# Minibinder swaps against an Xre/MbcA/ParS-like antitoxin

The target was the antitoxin Xre/MbcA/ParS-like toxin-binding domain-containing protein from Thalassorhabdomicrobium marinisediminis.

Target sequence: MSEEAWAEARGPDSAGPLSQDQLLRLSGILGIYQSLELFFSKPMARDWLTKPNDGPLFGGLRPVDAALAGGLPMIVQIRDHVDALLQGN

Starting binder: MSEEEKKALSEKIKKLAKKEGVPLSEAELEEILERVVVFVEIAIEFAKPDLKKFPSKEERLKLIEEIDEEFYKFFRRLLRRVRRRRRRRRRRRR

Here is the predicted structure of the unmutated complex.
Amino acid sequence: MSEEAWAEARGPDSAGPLSQDQLLRLSGILGIYQSLELFFSKPMARDWLTKPNDGPLFGGLRPVDAALAGGLPMIVQIRDHVDALLQGN
Amino acid sequence: MSEEEKKALSEKIKKLAKKEGVPLSEAELEEILERVVVFVEIAIEFAKPDLKKFPSKEERLKLIEEIDEEFYKFFRRLLRRVRRRRRRRRRRRR
């Protein structure tokens, strides 16, 4: 299905399809969530993303808010941080 | 997410699990649905800058279809977890 056909199917007030950058950001944050879900019990994975974090990477922001503000570069840093955490560091 | 949207997701999860050869118990379905709901909510939140201020139910469901690759990876991991729990129960009983 083409992107143009998708846009027409959305109706008169539709925005265009997600940009490549937005898809990469989305893929990154969903990947972080999946990693936490595999490692932690159910409530811990969501809680980790949505609770303020005083670590140097987040400075009191919730990790989900840091990811929204910082975009793809921040998402990459968060992914590296989570990978190190899950390895026991 | 509305109860109607959760019902639609629940039916989709049931069909996909059956297709993957892992038909779910009601308890397993409920557990997976909870995680899928969180997955969907994260996806919508990150897509918001490009959606209308109040995206329709259909627009939210279409967003999930557009990121189907990531959803499928996540869903397959959840099903692998179900299989592993079933294998551990059999070993403990033995």
């Amino acid at each position: 299905m083409s992107e143009e056909a998708w846009a027409e199917a959305r109706g008169p007030d539709s925005a265009g399809p997600l940009s490549q950058d937005q898809l990469l950001r989305l893929s990154g944050i969903l990947g972080i969530y999946q990693s936490l879900e595999l490692f932690f019990s159910k409530p811990m994975a969501r809680d980790w993303l949505t609770k303020p974090n005083d670590g140097p990477l987040f400075g009191g922001l919730r990790p989900v808010d840091a990811a929204l503000a910082g975009g793809l570069p921040m998402i990459v840093q968060i992914r590296d941080h989570v990978d190190a955490l899950l390895q026991g560091n | 997410m509305s109860e109607e949207e959760k019902k639609a997701l629940s039916e989709k999860i049931k069909k996909l699990a059956k297709k993957e050869g892992v038909p779910l118990s009601e308890a397993e379905l409920e557990e997976i649905l909870e995680r899928v709901v969180v997955f969907v909510e994260i996806a919508i939140e990150f897509a918001k800058p490009d959606l209308k201020k109040f995206p329709s139910k259909e627009e939210r469901l279409k967003l999930i279809e557009e990121i189907d690759e990531e959803f499928y990876k996540f869903f397959r991991r959840l099903l692998r977890r179900v299989r592993r729990r079933r294998r551990r129960r059999r070993r403990r009983r033995r």

All structures and changes in binding described here were computed, not measured.

## Mutant 1: A43->I and F46->A

The starting binder, the initial working design, could not be placed reliably on the target, so A43 and F46 in its second helix had no known partners. With A43->I and F46->A, it was predicted to bind more loosely. The mutant's placement was also uncertain, leaving no contacts to explain the loss.

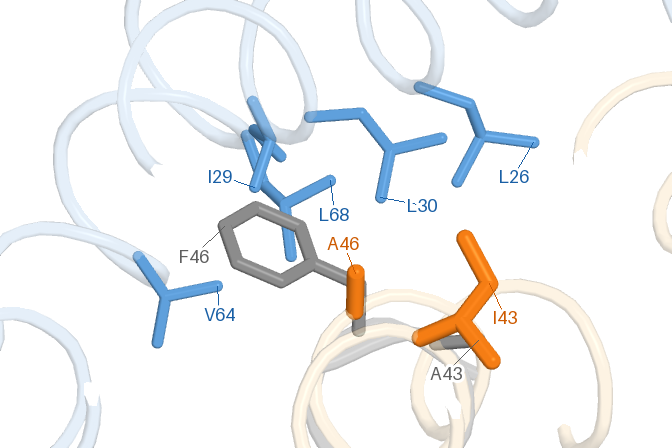
Binder swaps A43->I and F46->A (old side chains gray, new ones orange), with target L26, I29, L30, V64 and L68 in blue. These views use one predicted model apiece and draw its polar contacts as dashes; the discussion ignores those that don't recur across predictions.

## Mutant 2: F74->W

F74->W enlarged an aromatic side chain with no established contacts in the binder's third helix. Against the working design, the mutant lost on predicted affinity. Without a trustworthy model of the complex, the cause stayed unknown.

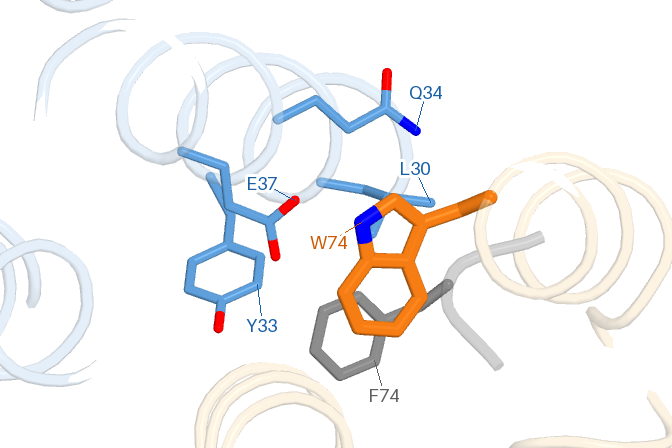
Binder swap F74->W with target L30, Y33, Q34 and E37.

## Mutant 3: E45->F and R77->Y

Binder E45 in helix 2 and R77 in helix 3, neither with known partners, both became aromatic. On this prediction, the swaps made little difference to binding. The binder still had no convincing position, and the working design was unchanged.

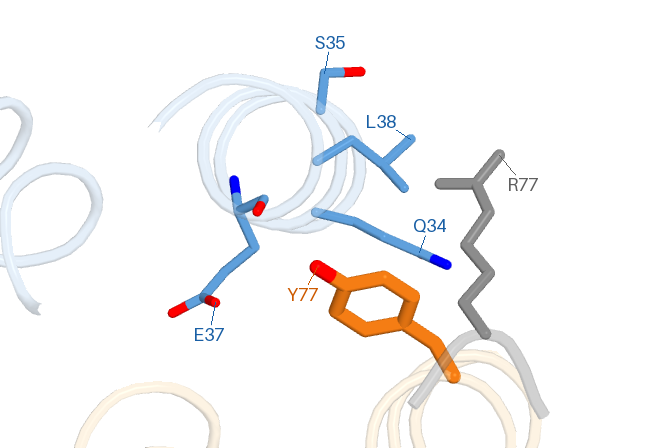
Binder swap R77->Y with target Q34, S35, E37 and L38.

## Mutant 4: E59->D and F74->E

In the binder's third helix, where contacts were still undefined, E59->D shortened an acid and F74->E replaced a ring with a charge. Swapping these in left a weaker predicted binder. Its position remained unresolved, and neither swap could be blamed alone.

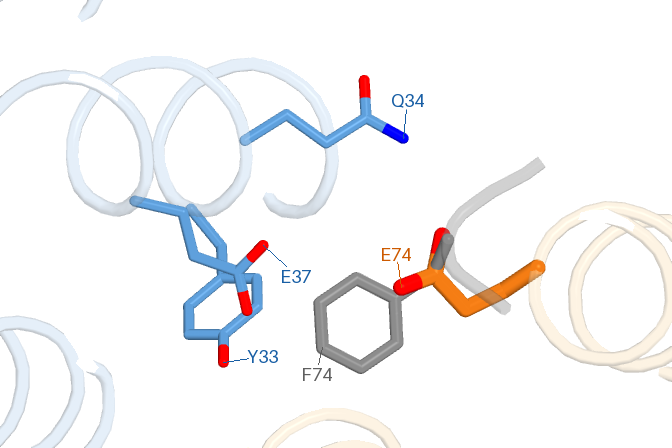
Binder swap F74->E with target Y33, Q34 and E37.

## Mutant 5: R35->W

R35->W exchanged a flexible positive side chain in binder helix 2, as yet without known contacts, for a bulky ring. The result was modelled as a looser binder than the working design. No dependable interface emerged to show why.

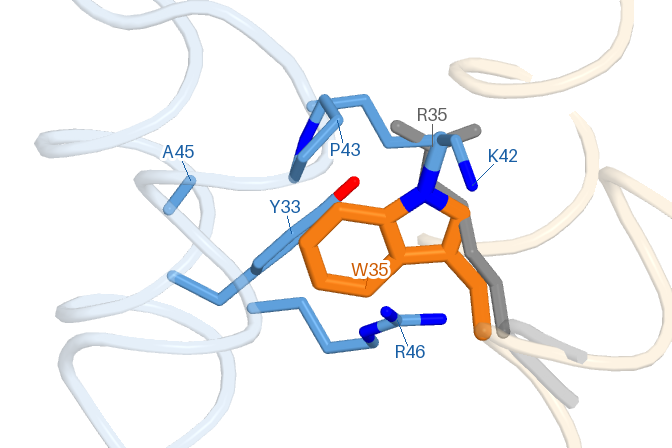
Binder swap R35->W with target Y33, K42, P43 and R46.

## Mutant 6: I42->F and R60->I

Binder I42 in helix 2 and R60 in helix 3 had no assignable contacts before these swaps. The mutant won on predicted affinity by a wide margin and became the working design.

The binder now had a credible pose, with its F42 against target I29, L30, Y33, L49 and V64. Binder I60 made no consistent contact. A larger ring filling that hydrophobic patch was the likeliest explanation, although the swaps were never separated.

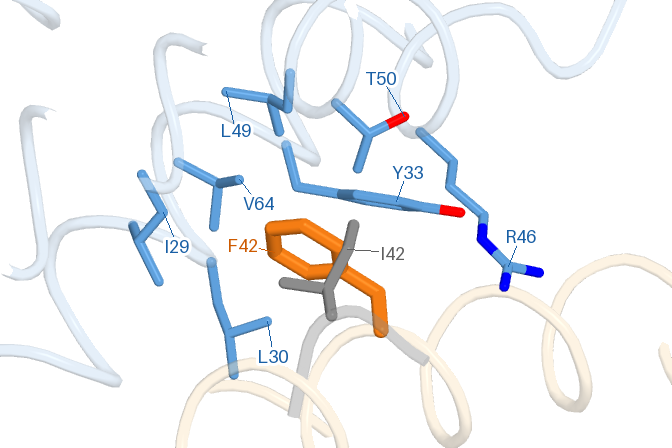
Binder swap I42->F with target I29, L30, Y33, L49 and V64.

## Mutant 7: F39->L

F39->L removed a ring in binder helix 2 that had rested on target L30 and Y33. On this prediction, binding became much weaker, and the pose was no longer reliable. Leucine was still hydrophobic, so the site probably needed the reach and flat face of phenylalanine.

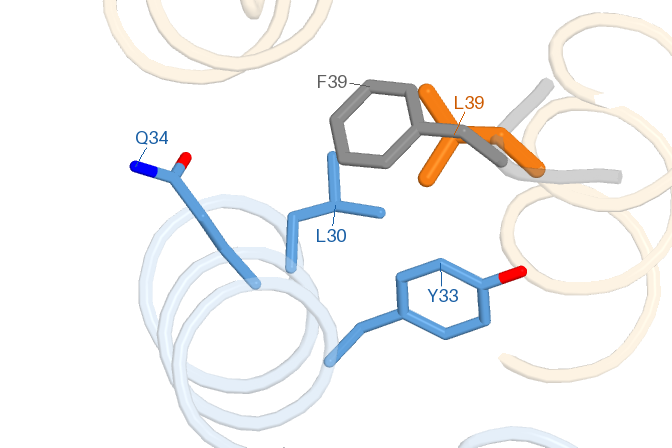
Binder swap F39->L with target L30, Y33 and Q34.

## Mutant 8: R35->H and I44->V

Both swaps lay in binder helix 2, where R35 had formed a salt bridge with target E37 and I44 had made no lasting contact. Swapping them in gave a weaker predicted binder.

Binder H35 hydrogen-bonded to target Y33 and touched E37 and K42, while binder V44 remained uninvolved. The pose shifted, adding some contacts but taking binder F39 and F42 off target Y33, and binder A43 off target L30. The new contacts apparently did not repay the lost bridge and packing.

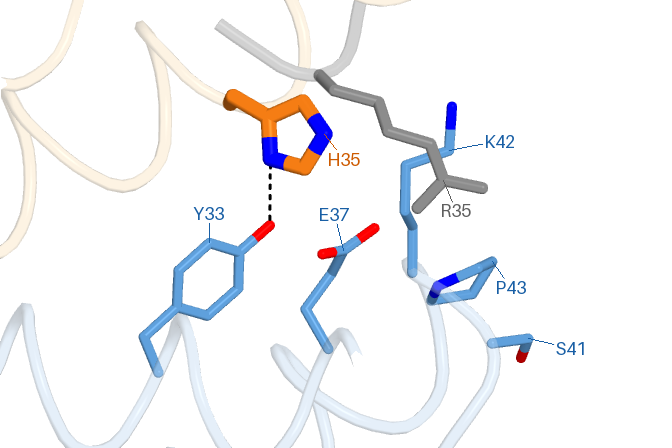
Binder swap R35->H with target Y33, E37, S41, K42 and P43.

## Mutant 9: F39->L and F74->L

Two binder rings became leucine: F39, which had touched target L30 and Y33, and F74, which had covered target Y33, Q34 and E37. The mutant was predicted to bind far more loosely and could not be placed with confidence. F39->L alone had already done this, so little could be learned about F74->L.

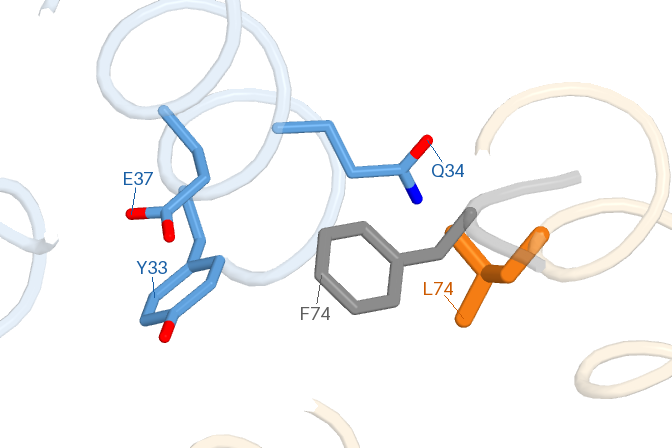
Binder swap F74->L with target Y33, Q34 and E37.

## Mutant 10: R35->H

R35->H was tested alone, replacing the binder's salt-bridge partner for target E37. Against the working design, it lost on computed affinity.

Binder H35 again hydrogen-bonded to target Y33, and binder E34 gained a salt bridge with target K42. However, the pose moved, separating binder F39 from target Y33 and binder F42 and A43 from target L30. Histidine, shorter and mostly neutral, probably could not hold the arrangement that arginine supported.

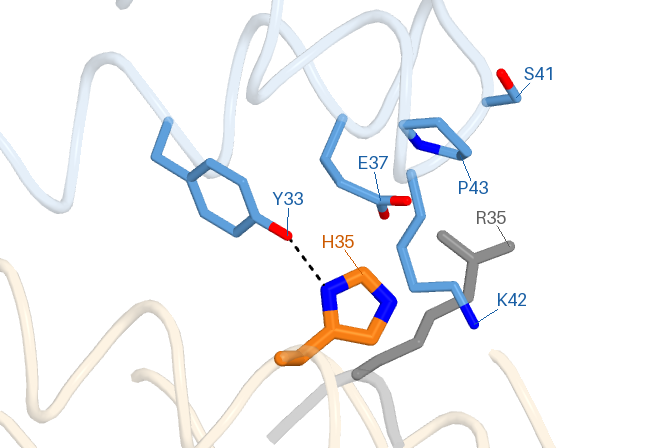
Binder swap R35->H with target Y33, E37, S41, K42 and P43.

## Mutant 11: F54->E

Binder F54 sat in the loop between helices 2 and 3, without a persistent target contact. On this prediction, F54->E made binding stronger, and it joined the working design.

Binder E54 did not engage the target either, though binder D50 now touched target Q22. The contacts did not really explain the gain. A polar residue may simply have suited the loop better.

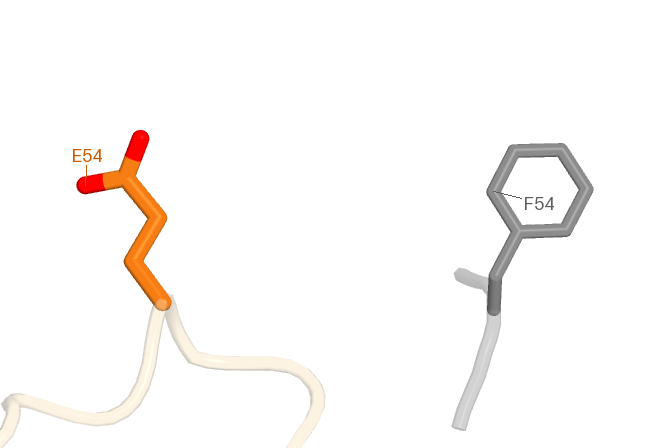
Binder swap F54->E, with no target residue near enough to be drawn.

## Mutant 12: P49->E

Binder P49, late in helix 2, had only grazed target L68. Swapping in glutamate produced a much stronger predicted binder, which became the working design.

Binder E49 and D50 both settled against target L68. Binder F39 gained a backbone hydrogen bond to target Y33, and binder F74 reached target L38. Backbone hydrogen bonds to target Q34 were lost, as was the contact with target Q22. Proline lacks the amide hydrogen that a helix uses for bonding, so its removal may have let helix 2 seat better.

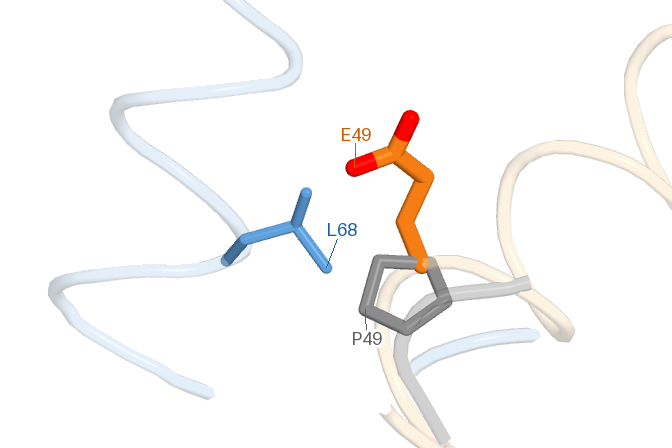
Binder swap P49->E with target L68.

## Mutant 13: R35->H and K48->L

Binder R35 now bridged to target E37, hydrogen-bonded to the target S41 backbone and lay on target P43. Binder K48, further along helix 2, had no regular partner. With both replaced, the binder was predicted to be far looser, and its pose became uncertain. This agreed with the earlier histidine mutants, though K48->L may have added to the loss.

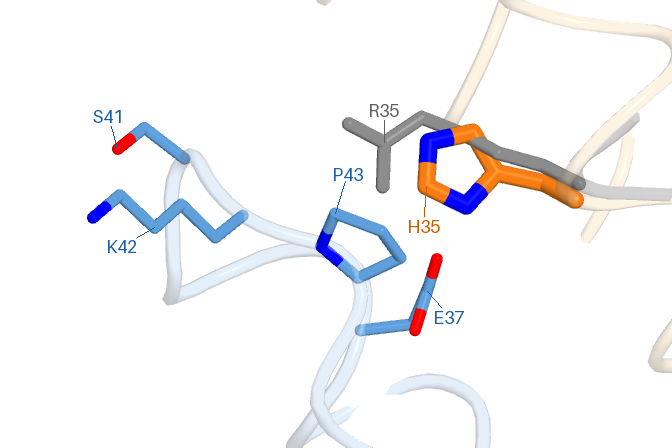
Binder swap R35->H with target E37, S41, K42 and P43.

## Mutant 14: E59->Q and E66->V

In binder helix 3, E59 had touched target P17 and E66 had touched target L23. The mutant won on predicted affinity, and both swaps entered the working design.

Binder Q59 hydrogen-bonded to the backbone of target P17 and packed against P17 and L18, while binder V66 met target L26. Binder E58 and K62 also gained contacts on the target's P17–L18 loop, though binder E70 lost a hydrogen bond to target S27. Uncharged side chains plausibly suited this largely nonpolar surface, but their separate shares were unknown.

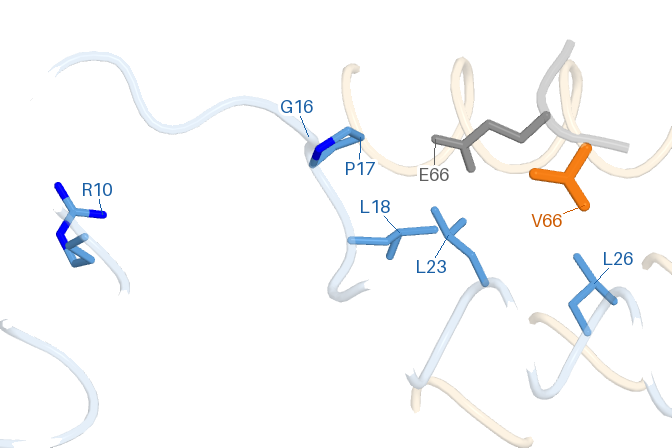
Binder swap E66->V with target P17, L18, L23 and L26.

## Mutant 15: Q59->Y and L63->W

Large rings replaced binder Q59, which had held target P17 and L18, and binder L63, which had rested on target L18. On this prediction, the pair weakened binding.

Binder Y59 lay against target Q22 and L23 instead, and binder W63 against target L26. The hydrogen bond to target P17 disappeared, along with the contacts from binder E58 to target P17 and binder D50 to target R25. The added bulk may have displaced helix 3 from the target loop.

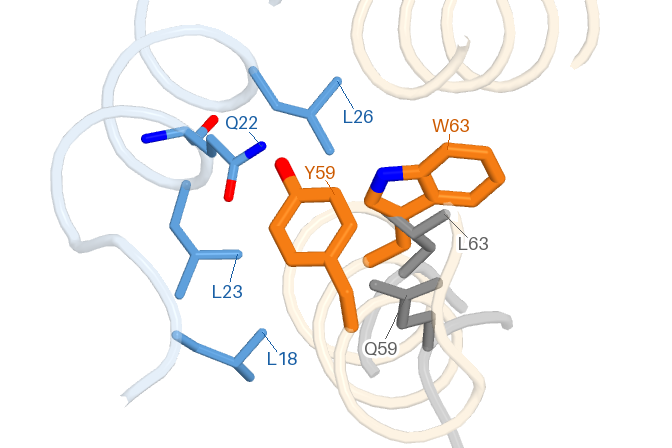
Binder swaps Q59->Y and L63->W with target L18, Q22, L23 and L26.

## Mutant 16: R35->W and I67->M

Binder R35 had engaged target E37, S41 and P43, whereas binder I67 in helix 3 had just brushed target L26. Swapping in tryptophan and methionine left a much weaker predicted binder.

Binder W35 touched the same residues but made neither the salt bridge nor the hydrogen bond, and binder M67 stayed marginal. Binder Q59 also lost its hydrogen bond to target P17. The missing arginine was the likelier cause, given the other mutants at that position, although I67->M was never tested alone.

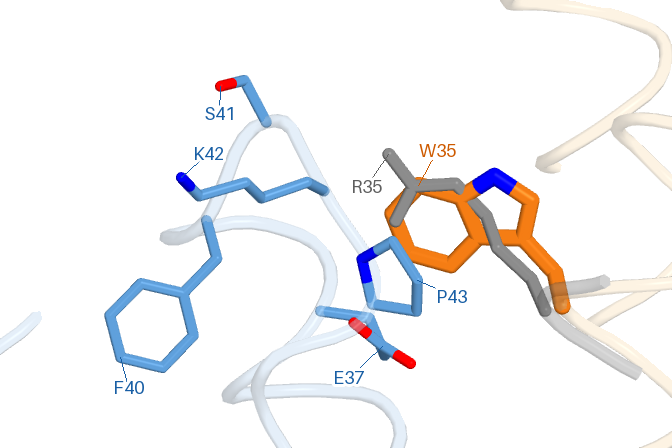
Binder swap R35->W with target E37, F40, S41, K42 and P43.

## Mutant 17: F74->I

Binder F74 had spanned target Y33, Q34, E37 and L38. With F74->I, the binder was modelled as looser than the working design.

Binder I74 reached only target Y33 and Q34. Despite some new contacts elsewhere, binder F39 and E70 lost interactions with target Q34. Since tryptophan had also fared worse in the starting binder, the site seemed to favor phenylalanine's particular shape over bulk alone.

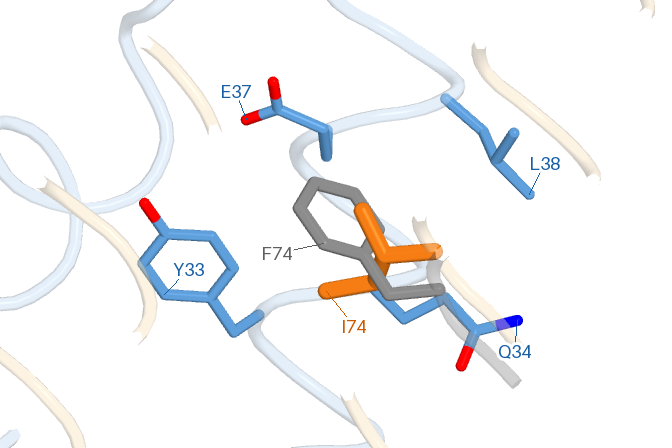
Binder swap F74->I with target Y33, Q34, E37 and L38.

## Mutant 18: L63->Y and L78->W

Two leucines in binder helix 3 became aromatic: L63, which had touched target L18, and L78, which had touched target L38. Against the working design, the mutant lost heavily on predicted affinity and had no dependable pose. Crowding was a possible cause, but it could not be traced to either swap.

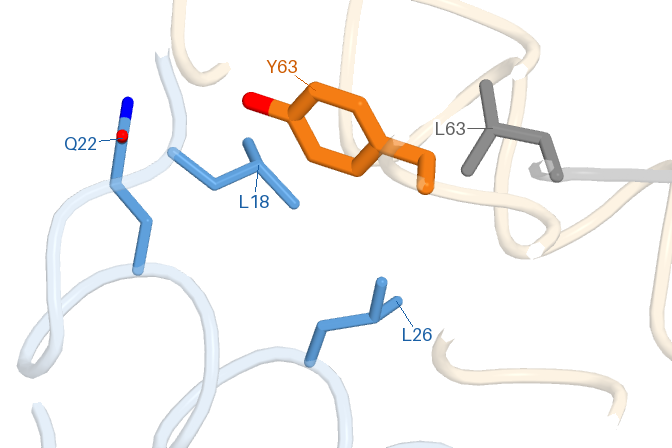
Binder swap L63->Y with target L18, Q22 and L26.

## The resulting design

Mutant 14 was the best overall, carrying I42->F, P49->E, F54->E, E59->Q, R60->I and E66->V. It had a confidently modelled interface and was predicted to bind far better than the starting binder.

Final binder: MSEEEKKALSEKIKKLAKKEGVPLSEAELEEILERVVVFVEFAIEFAKEDLKKEPSKEQILKLIEVIDEEFYKFFRRLLRRVRRRRRRRRRRRR

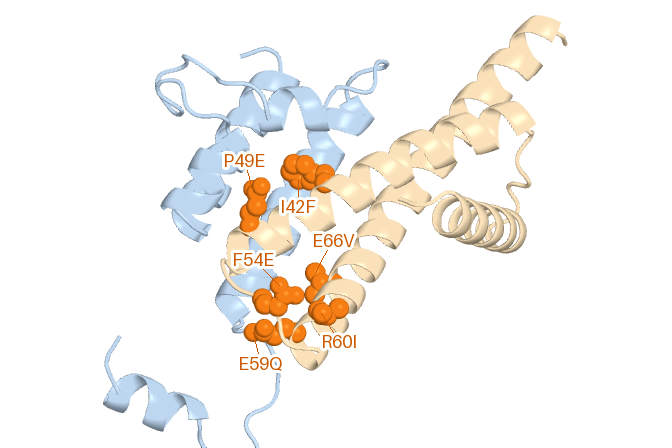
The whole final complex, with the target pale blue, the binder pale orange and side chains that differ from the start as orange spheres.

## What the predictions favored

The predictions favored phenylalanines at the center of the interface. Binder F42 covered target I29, L30, Y33, L49 and V64, while binder F39 and F74 shared target Y33 and Q34. Binder F46 extended this packing to target L26, I29 and L68, with small A43 and A47 alongside, though these three were never tested individually.

At the edges, the models favored a long, positive arginine at binder position 35, reaching target E37 and the S41 backbone. Binder E41 and D50 formed further salt bridges with target R46 and R25. Along helix 3, the preferred combination was uncharged and modest in size: binder Q59 and L63 at the target's P17–L18 loop, and binder V66 on target L26. Glutamate was favored over proline at binder position 49, despite lying near the like-charged target D65, and over phenylalanine at binder loop position 54.

The predictions argued against trading binder F39 or F74 for aliphatic residues, enlarging F74, or replacing binder R35 with histidine or tryptophan. Large rings at binder positions 59, 63 and 78 were also disfavored, though they were tried only in pairs.